# Mutating a nanobody against ribosomal silencing factor RsfS

Target, bacterial RsfS: MRRPSSLQADAQSLPRRNPAHPVSPQVVVDAIVHLLDARKAADIVTIPLAGKSALADFMVIASGSSHRQVTALAELTLKELSGLGIRRVSVEGLPQADWVLIDAGDVIVHIFRPEVRAFYNLEKLWMAPTLPENAPTAH

Starting nanobody, numbered sequentially along the chain rather than by an antibody scheme: EVKLVESGGGLVQPGGSLRLSCAASGSLSTFVLVGWYRQTPGKQRDLVADILFSRVREYGDSVKGRFTISRDNTKNTVYLQMNSLKPEDTAVYYCYGYGGRGGDYWGQGTQVTVSS

Co-folded model of the target and the binder:
């Protein structure tokens, strides 16, 4: 018996979670960072982008120790965003869970396996402004 | 092993348009960030526009509203549509790609000259 939850499915399909008030990007980030920390995500980094990039107001980057943990962190993040009334959320990278990208508009969340995170080193793009300028002659 | 090759530069009158193309010899999808920089003699390279994954990350302040960057992974090409060109847009335009530990890649550049 896997189905006592039809009531919960109906509640999730209703748009009653549409916000009456805008949720600030900082509130969204704080909720996501708290969730990721509570669920033992590693190396959580928040990069403020407001006023610097049209991409988002914040980027959050974290690691999960296994594909299962990356999947769980991603699913919990999606649930948190839904509970905050954020409607336009897209997800890429499931079910493989090497790298999950959650685009919530004003906040973008990346959840990586550590080896994939180290390969791409996204933090460096925002914290090392000389990287795109480095040497066309240095390959 | 991946090379970036720009094309589409040339001479254009003020107010005109050009479309730059940057073709990748390998898969463009290996770059998490792709974009365009420009350089005038005696100055450092300035960011014109870039795309992180599928979303525009940034446009330079002087080109916002006039230039549009796009990415077509099926053609392994990054485009820069340049409208309402001004003399100060005159520069060598370089394609740039970042693939993490795969490295950062620059094209050889294409000249854009905006002059009457």
């Amino acid at each position: 018996m896997r189905r006592p939850s039809s009531l919960q499915a109906d509640a999730q399909s209703l748009p009653r979670r549409n916000p009456a008030h805008p949720v600030s990007p900082q509130v969204v980030v704080d909720a996501i960072v708290h969730l990721l920390d509570a669920r033992k995500a590693a190396d959580i980094v928040t990069i403020p982008l407001a006023g610097k990039s049209a991409l988002a107001d914040f980027m959050v980057i974290a690691s999960g120790s296994s594909h299962r943990q990356v999947t769980a962190l991603a699913e919990l993040t999606l649930k948190e965003l839904s509970g905050l009334g954020i409607r336009r959320v897209s997800v890429e990278g499931l079910p493989q869970a090497d790298w999950v990208l959650i685009d919530a508009g004003d906040v973008i969340v990346h959840i990586f396996r550590p080896e994939v995170r180290a390969f791409y080193n996204l933090e460096k793009l925002w914290m090392a402004p000389t990287l795109p300028e480095n040497a066309p002659t240095a390959h | 092993e991946v090379k970036l090759v720009e094309s589409g530069g040339g001479l254009v009158q003020p107010g005109g348009s050009l479309r730059l193309s940057c073709a990748a010899s390998g898969s463009l999808s290996t770059f998490v960030l792709v974009g365009w920089y420009r350089q005038t003699p005696g100055k450092q390279r300035d960011l014109v526009a870039d795309i992180l994954f599928s979303r525009v990350r940034e446009y330079g302040d002087s080109v916002k509203g006039r230039f549009t960057i796009s990415r077509d992974n099926t053609k392994n090409t990054v485009y820069l549509q340049m409208n309402s060109l001004k003399p100060e847009d005159t520069a060598v335009y370089y394609c740039y790609g970042y693939g993490g530990r795969g490295g950062d890649y620059w094209g050889q550049g294409t000249q854009v000259t905006v002059s009457s």

All structures here are computer models, and every effect on binding is predicted from them rather than measured.

Step 1. The first parent is the starting nanobody. Its Arg101, in CDR3, rests against target Phe119, and the two share a backbone hydrogen bond. If we introduce R101I, should we expect the binder to improve? Result: No, expect a decline. The variant has no reliable placement on the target, so its contacts are unknown. Isoleucine could make the same backbone bond in principle, but its shorter, branched side chain may fit Phe119 less well than flexible arginine.

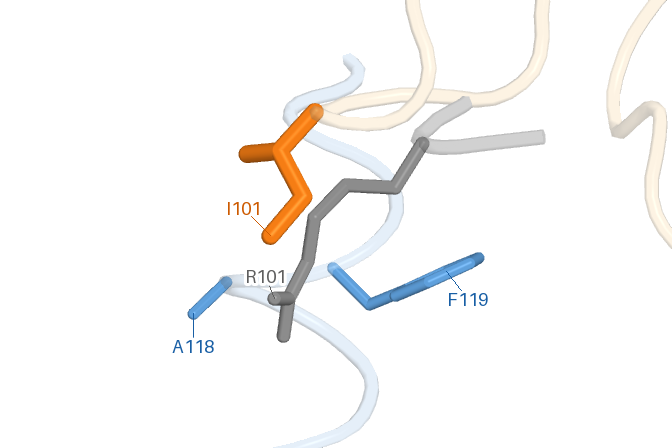
R101I beside target Ala118 and Phe119, with the old side chain in gray, the new one in orange and target residues in blue. Dashes in these pictures mark polar contacts in a single prediction; the text follows the consensus of the predictions, so the two can differ.

Step 2. Binder Val56, in CDR2, only grazes target Leu55. How would you describe the predicted impact of V56S on binding? Result: Strongly negative, most likely. The model cannot settle on a bound arrangement. So slight a contact does not explain so large a loss, though valine may help hold the shape of CDR2 in a way that small, polar serine cannot.

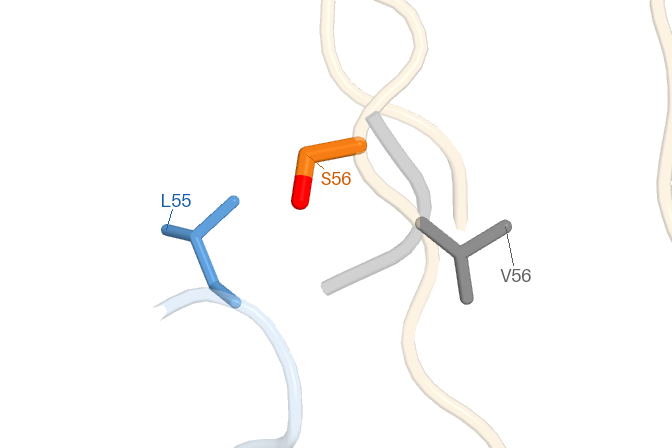
V56S near target Leu55, with the variant overlaid on the parent's pose.

Step 3. Binder Tyr98, in CDR3, lies against target Leu125 and hydrogen-bonds to the backbone of target Tyr120. Is the Y98T variant predicted to bind worse than the parent? Result: Yes, much worse. No dependable complex emerges. Threonine keeps a hydroxyl but holds it close to the main chain, probably too far from Tyr120, and it has no ring to cover Leu125.

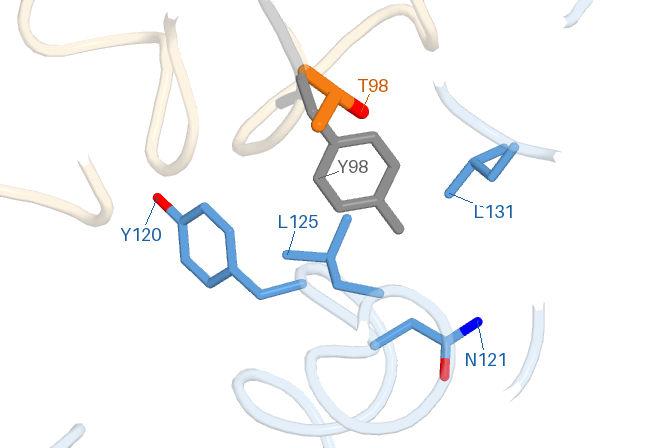
Y98T overlaid on the parent's pose, with target Tyr120, Asn121, Leu125 and Leu131.

Step 4. The parent still has Tyr98, touching target Leu125 and bonded to the Tyr120 backbone. Assume Y98R is introduced. Is binding predicted to drop? Result: Yes, it is predicted to drop sharply. Where this variant sits is uncertain. Arginine is long and can donate hydrogen bonds, but a flexible, charged chain seems a poor substitute for a flat ring against leucine.

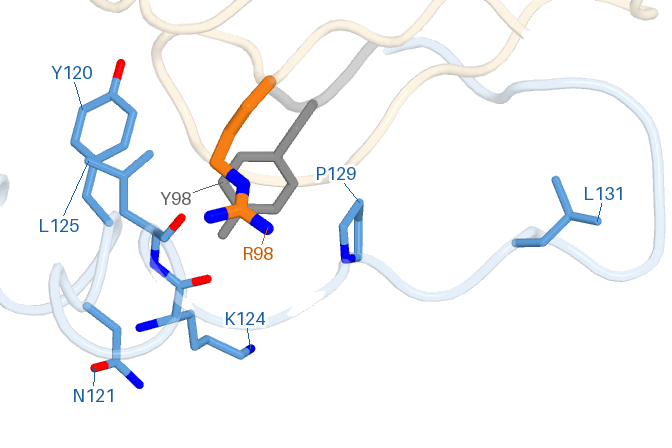
Y98R among target residues including Tyr120, Lys124 and Leu125.

Step 5. Binder Phe53, in CDR2, presses against Trp99 and Leu101 on a target strand. If we introduce F53V, should we expect tighter binding? Result: No, expect a steep decline. The modelled complex is too uncertain to read contacts from. Valine is also hydrophobic, but it probably cannot span both target side chains, which suggests that shape matters here as well as greasiness.

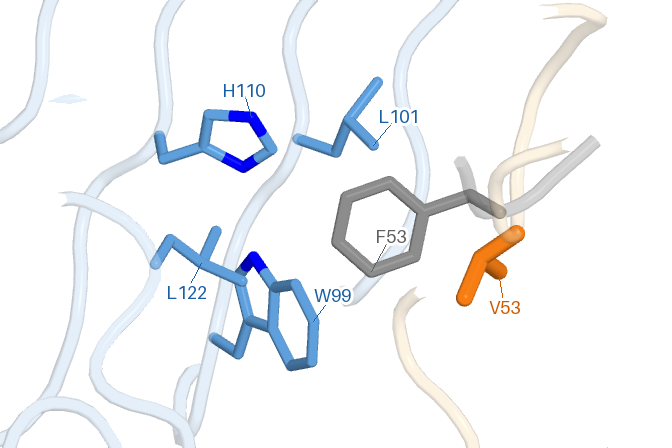
F53V overlaid on the parent's pose, with target Trp99, Leu101, His110 and Leu122.

Step 6. Return to binder Tyr98, with its contact to target Leu125 and its bond to the Tyr120 backbone. What impact is Y98E predicted to have? Result: A strongly negative one. The variant finds no convincing position. Glutamate brings a charge to a nonpolar contact and cannot donate a hydrogen bond to a backbone carbonyl. With small polar, positive and negative replacements all faring badly, the likely requirement is tyrosine's pairing of ring and hydroxyl.

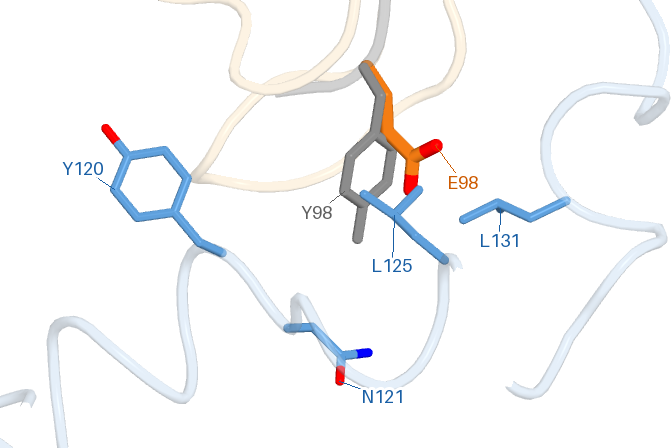
Y98E overlaid on the parent's pose, near target Tyr120, Asn121 and Leu125.

Step 7. Binder Tyr96, at the base of CDR3, leans on Pro132 in a target loop. Is Y96N predicted to be a worse binder than the parent? Result: Yes, far worse. Its position on the target is unresolved. Aromatic faces stack well against proline rings, and a short, polar asparagine probably cannot supply that surface.

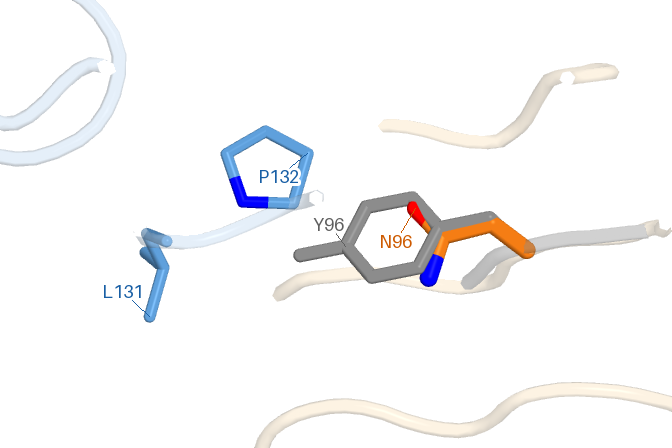
Y96N overlaid on the parent's pose, beside target Leu131 and Pro132.

Step 8. Binder Leu33, in CDR1, meets Leu125 on a target helix. Assume L33I is introduced. Is binding predicted to fall? Result: Yes, it is predicted to fall a long way. No trustworthy docked structure results. The two side chains have the same size and similar chemistry, so the cause may be geometric: isoleucine branches closer to the backbone, which could spoil the fit against Leu125 or within the nanobody.

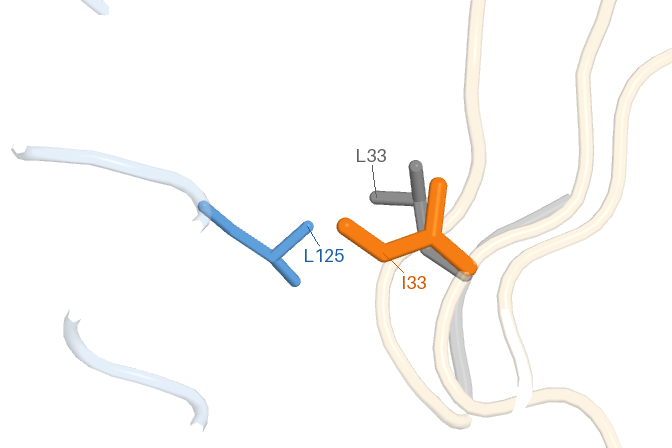
L33I overlaid on the parent's pose, next to target Leu125.

Step 9. Binder Arg57, in CDR2, runs along target Leu55 and Trp126. It hydrogen-bonds to the backbone of target Leu125 and, through its own backbone, to target Ser53. With R57V, should we expect an improvement? Result: No, expect a large decline. The model gives no firm binding mode. Valine suits hydrophobic neighbours, but it likely lacks the reach that lets arginine lie across both Leu55 and Trp126.

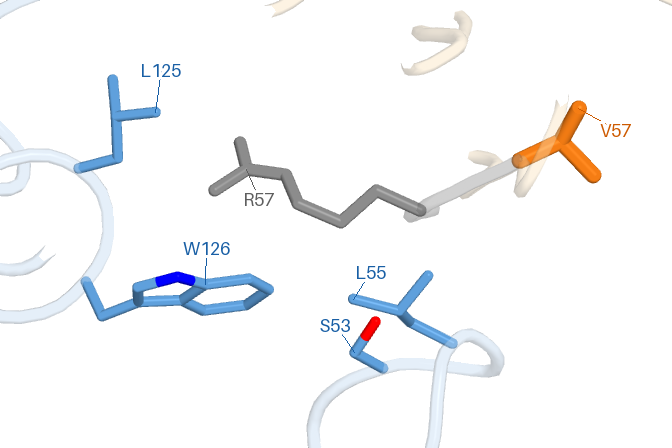
R57V overlaid on the parent's pose, with target Ser53, Leu55, Leu125 and Trp126.

Step 10. Binder Phe53 still sits against target Trp99 and Leu101. How would you describe the predicted effect of F53Y? Result: Negative, most likely, though less so than F53V. The placement is again doubtful. Keeping the ring may preserve some of the fit, while the added hydroxyl may crowd the site or be buried without a partner.

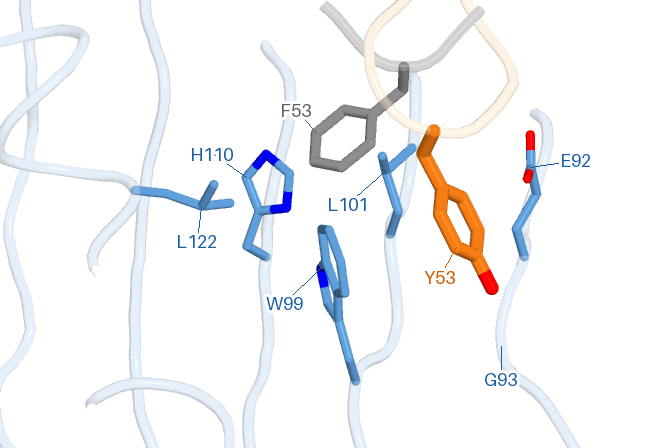
F53Y among target residues including Glu92, Trp99, Leu101 and His110.

Step 11. Consider binder Tyr96 again, resting on target Pro132. Is the Y96E variant expected to bind worse than the parent? Result: Yes, much worse. It cannot be located on the target with any certainty. Like asparagine, glutamate has no ring to lay against proline, and that shared lack is a simpler explanation than its charge.

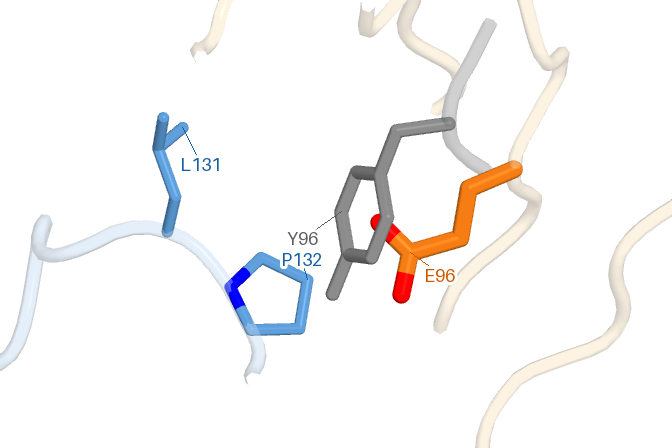
Y96E beside target Leu131 and Pro132.

Step 12. Binder Leu52, in CDR2, makes only glancing contact with target Leu55, Met59, Leu125 and Trp126. Assume L52Y is introduced. Is binding predicted to drop? Result: No, it is predicted to rise, and L52Y is carried forward in the new parent. Tyr52 fits snugly against all four residues and target His110, and it hydrogen-bonds to His110 and Trp126. The larger ring seems to fill a hollow that leucine left partly empty, with polar partners waiting for its hydroxyl. Elsewhere, binder Tyr37 gains contact with target Leu131 and a hydrogen bond to the Thr130 backbone, and binder Tyr98 bonds to the backbone of target Asn121. Binder Arg57 loses its contact with target Leu55 and its bond to Leu125.

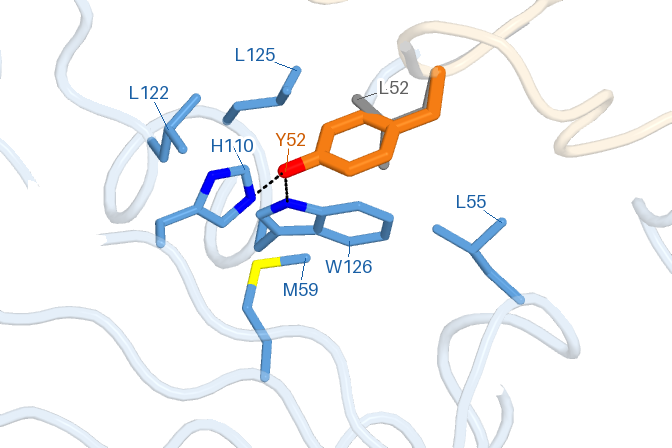
L52Y with target Leu55, Met59, His110, Leu125 and Trp126, the earlier binder overlaid on the variant's pose.

Step 13. Binder Ser29, in CDR1, has no consistent contact with the target. If we add S29F to the L52Y parent, should we expect the binder to improve? Result: Yes, a large improvement is expected, and the parent becomes L52Y+S29F. Phe29 settles against target Phe119 and Tyr120, probably covering an aromatic patch that serine was too small to reach. The backbone of binder Gly102 now hydrogen-bonds to the backbone of target Phe119 and to target Lys124, so better seating of CDR3 may contribute. Binder Arg57 regains target Leu55, while binder Tyr37 gives up its recent contacts with Thr130 and Leu131.

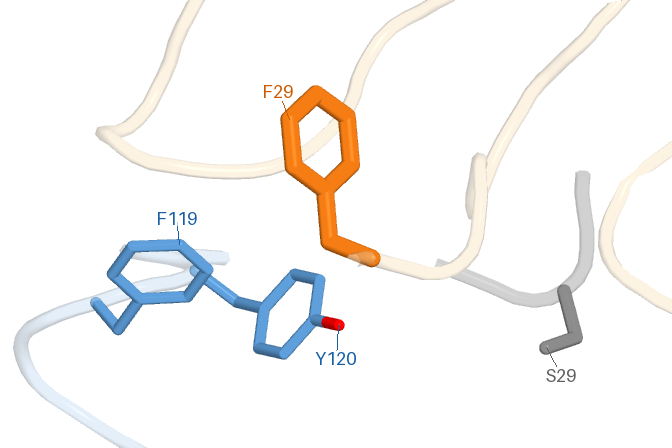
S29F with target Phe119 and Tyr120, the earlier binder overlaid on the variant's pose.

Step 14. In this parent, binder Arg57 lies against target Leu55, Trp126 and Leu131. How would you describe the predicted impact of R57A? Result: Strongly negative, most likely. Even with Tyr52 and Phe29 present, no well-defined complex is predicted. Alanine removes almost all of the side chain, so this agrees with R57V in suggesting that the position needs length to reach its hydrophobic partners.

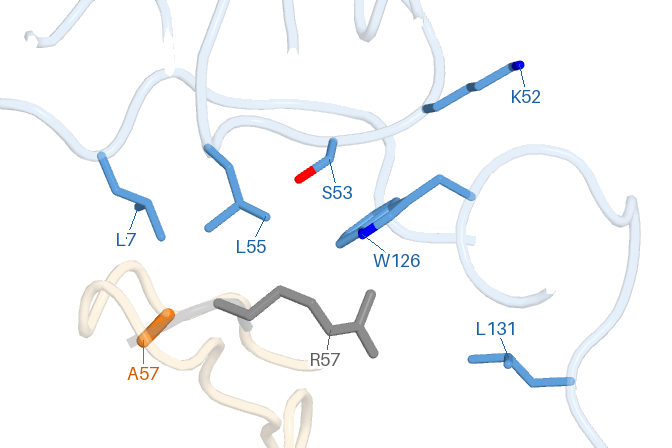
R57A among target residues including Leu55, Trp126 and Leu131.

Step 15. Binder Gly99, in CDR3, just brushes target Phe119 and Tyr120. Is the G99F variant predicted to bind worse than the parent? Result: Yes, worse, so the parent stays. Phe99 makes only faint contact with Phe119, and the nanobody shifts on the target. Binder Thr30 and Gly102 lose their backbone hydrogen bonds to target Tyr120 and Phe119, respectively, and binder Val32 leaves target Trp99. In exchange, the backbone of binder Ser54 bonds to target Glu92, and binder Arg101 meets target Ala118. There may be no room for a ring here, or the loop may need glycine's flexibility.

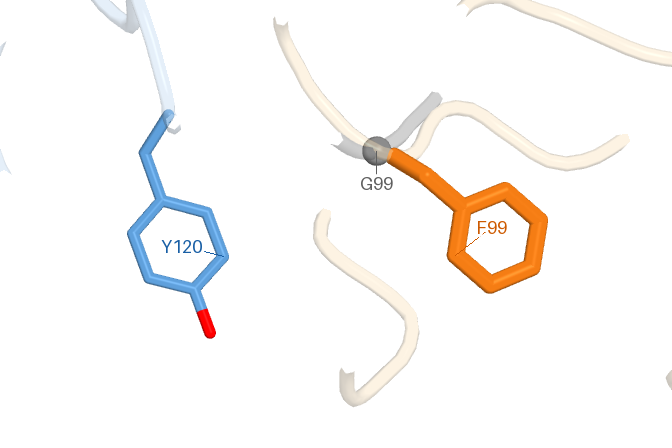
G99F near target Tyr120.

The best design overall is L52Y+S29F. It is predicted to bind far better than the starting nanobody, although confidence in its modelled interface is only moderate.

Final sequence: EVKLVESGGGLVQPGGSLRLSCAASGSLFTFVLVGWYRQTPGKQRDLVADIYFSRVREYGDSVKGRFTISRDNTKNTVYLQMNSLKPEDTAVYYCYGYGGRGGDYWGQGTQVTVSS

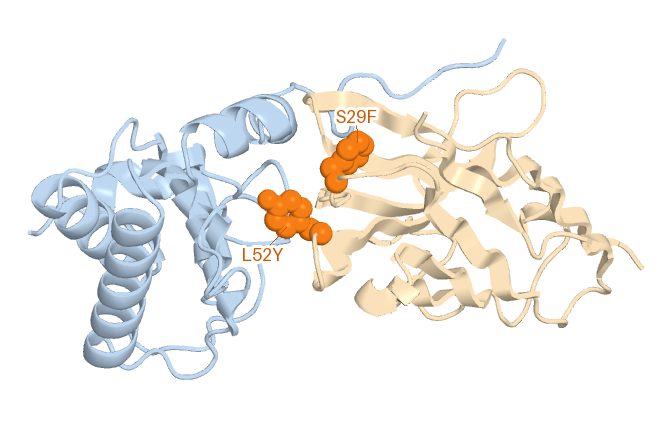
The whole final complex, with the target in pale blue, the binder in pale orange and the side chains changed by L52Y+S29F as orange spheres.

What does RsfS want from a binder? The predictions favor aromatic side chains matched to particular patches. Binder Phe29 covers target Phe119 and Tyr120, and binder Phe53 covers target Trp99, Leu101 and His110. Binder Tyr52 fills the space among target Leu55, Met59, His110 and Trp126, hydrogen-bonding to the last two. Binder Tyr98 combines contact with target Leu125 and bonds to the Tyr120 and Asn121 backbone, while binder Tyr96 supplies a ring for target Pro132.

Around these rings, the predictions favor keeping the binder's Leu33 against target Leu125, a long arginine at 57 and 101, valine at 56 and glycine at 99. Binder Arg55 forms a salt bridge with target Asp103, and framework Tyr37, Arg45 and Trp106 meet the target loop from Pro132 to Pro136, but none of these is tested by mutation.

The predictions argue against trading the binder's interface rings for small or charged residues, shortening Arg57, or assuming that close substitutions such as L33I and F53Y are harmless. Added bulk is favored where the new ring finds a surface to cover, as at 29 and 52, and disfavored at 99, where it comes with a shift of the whole binder.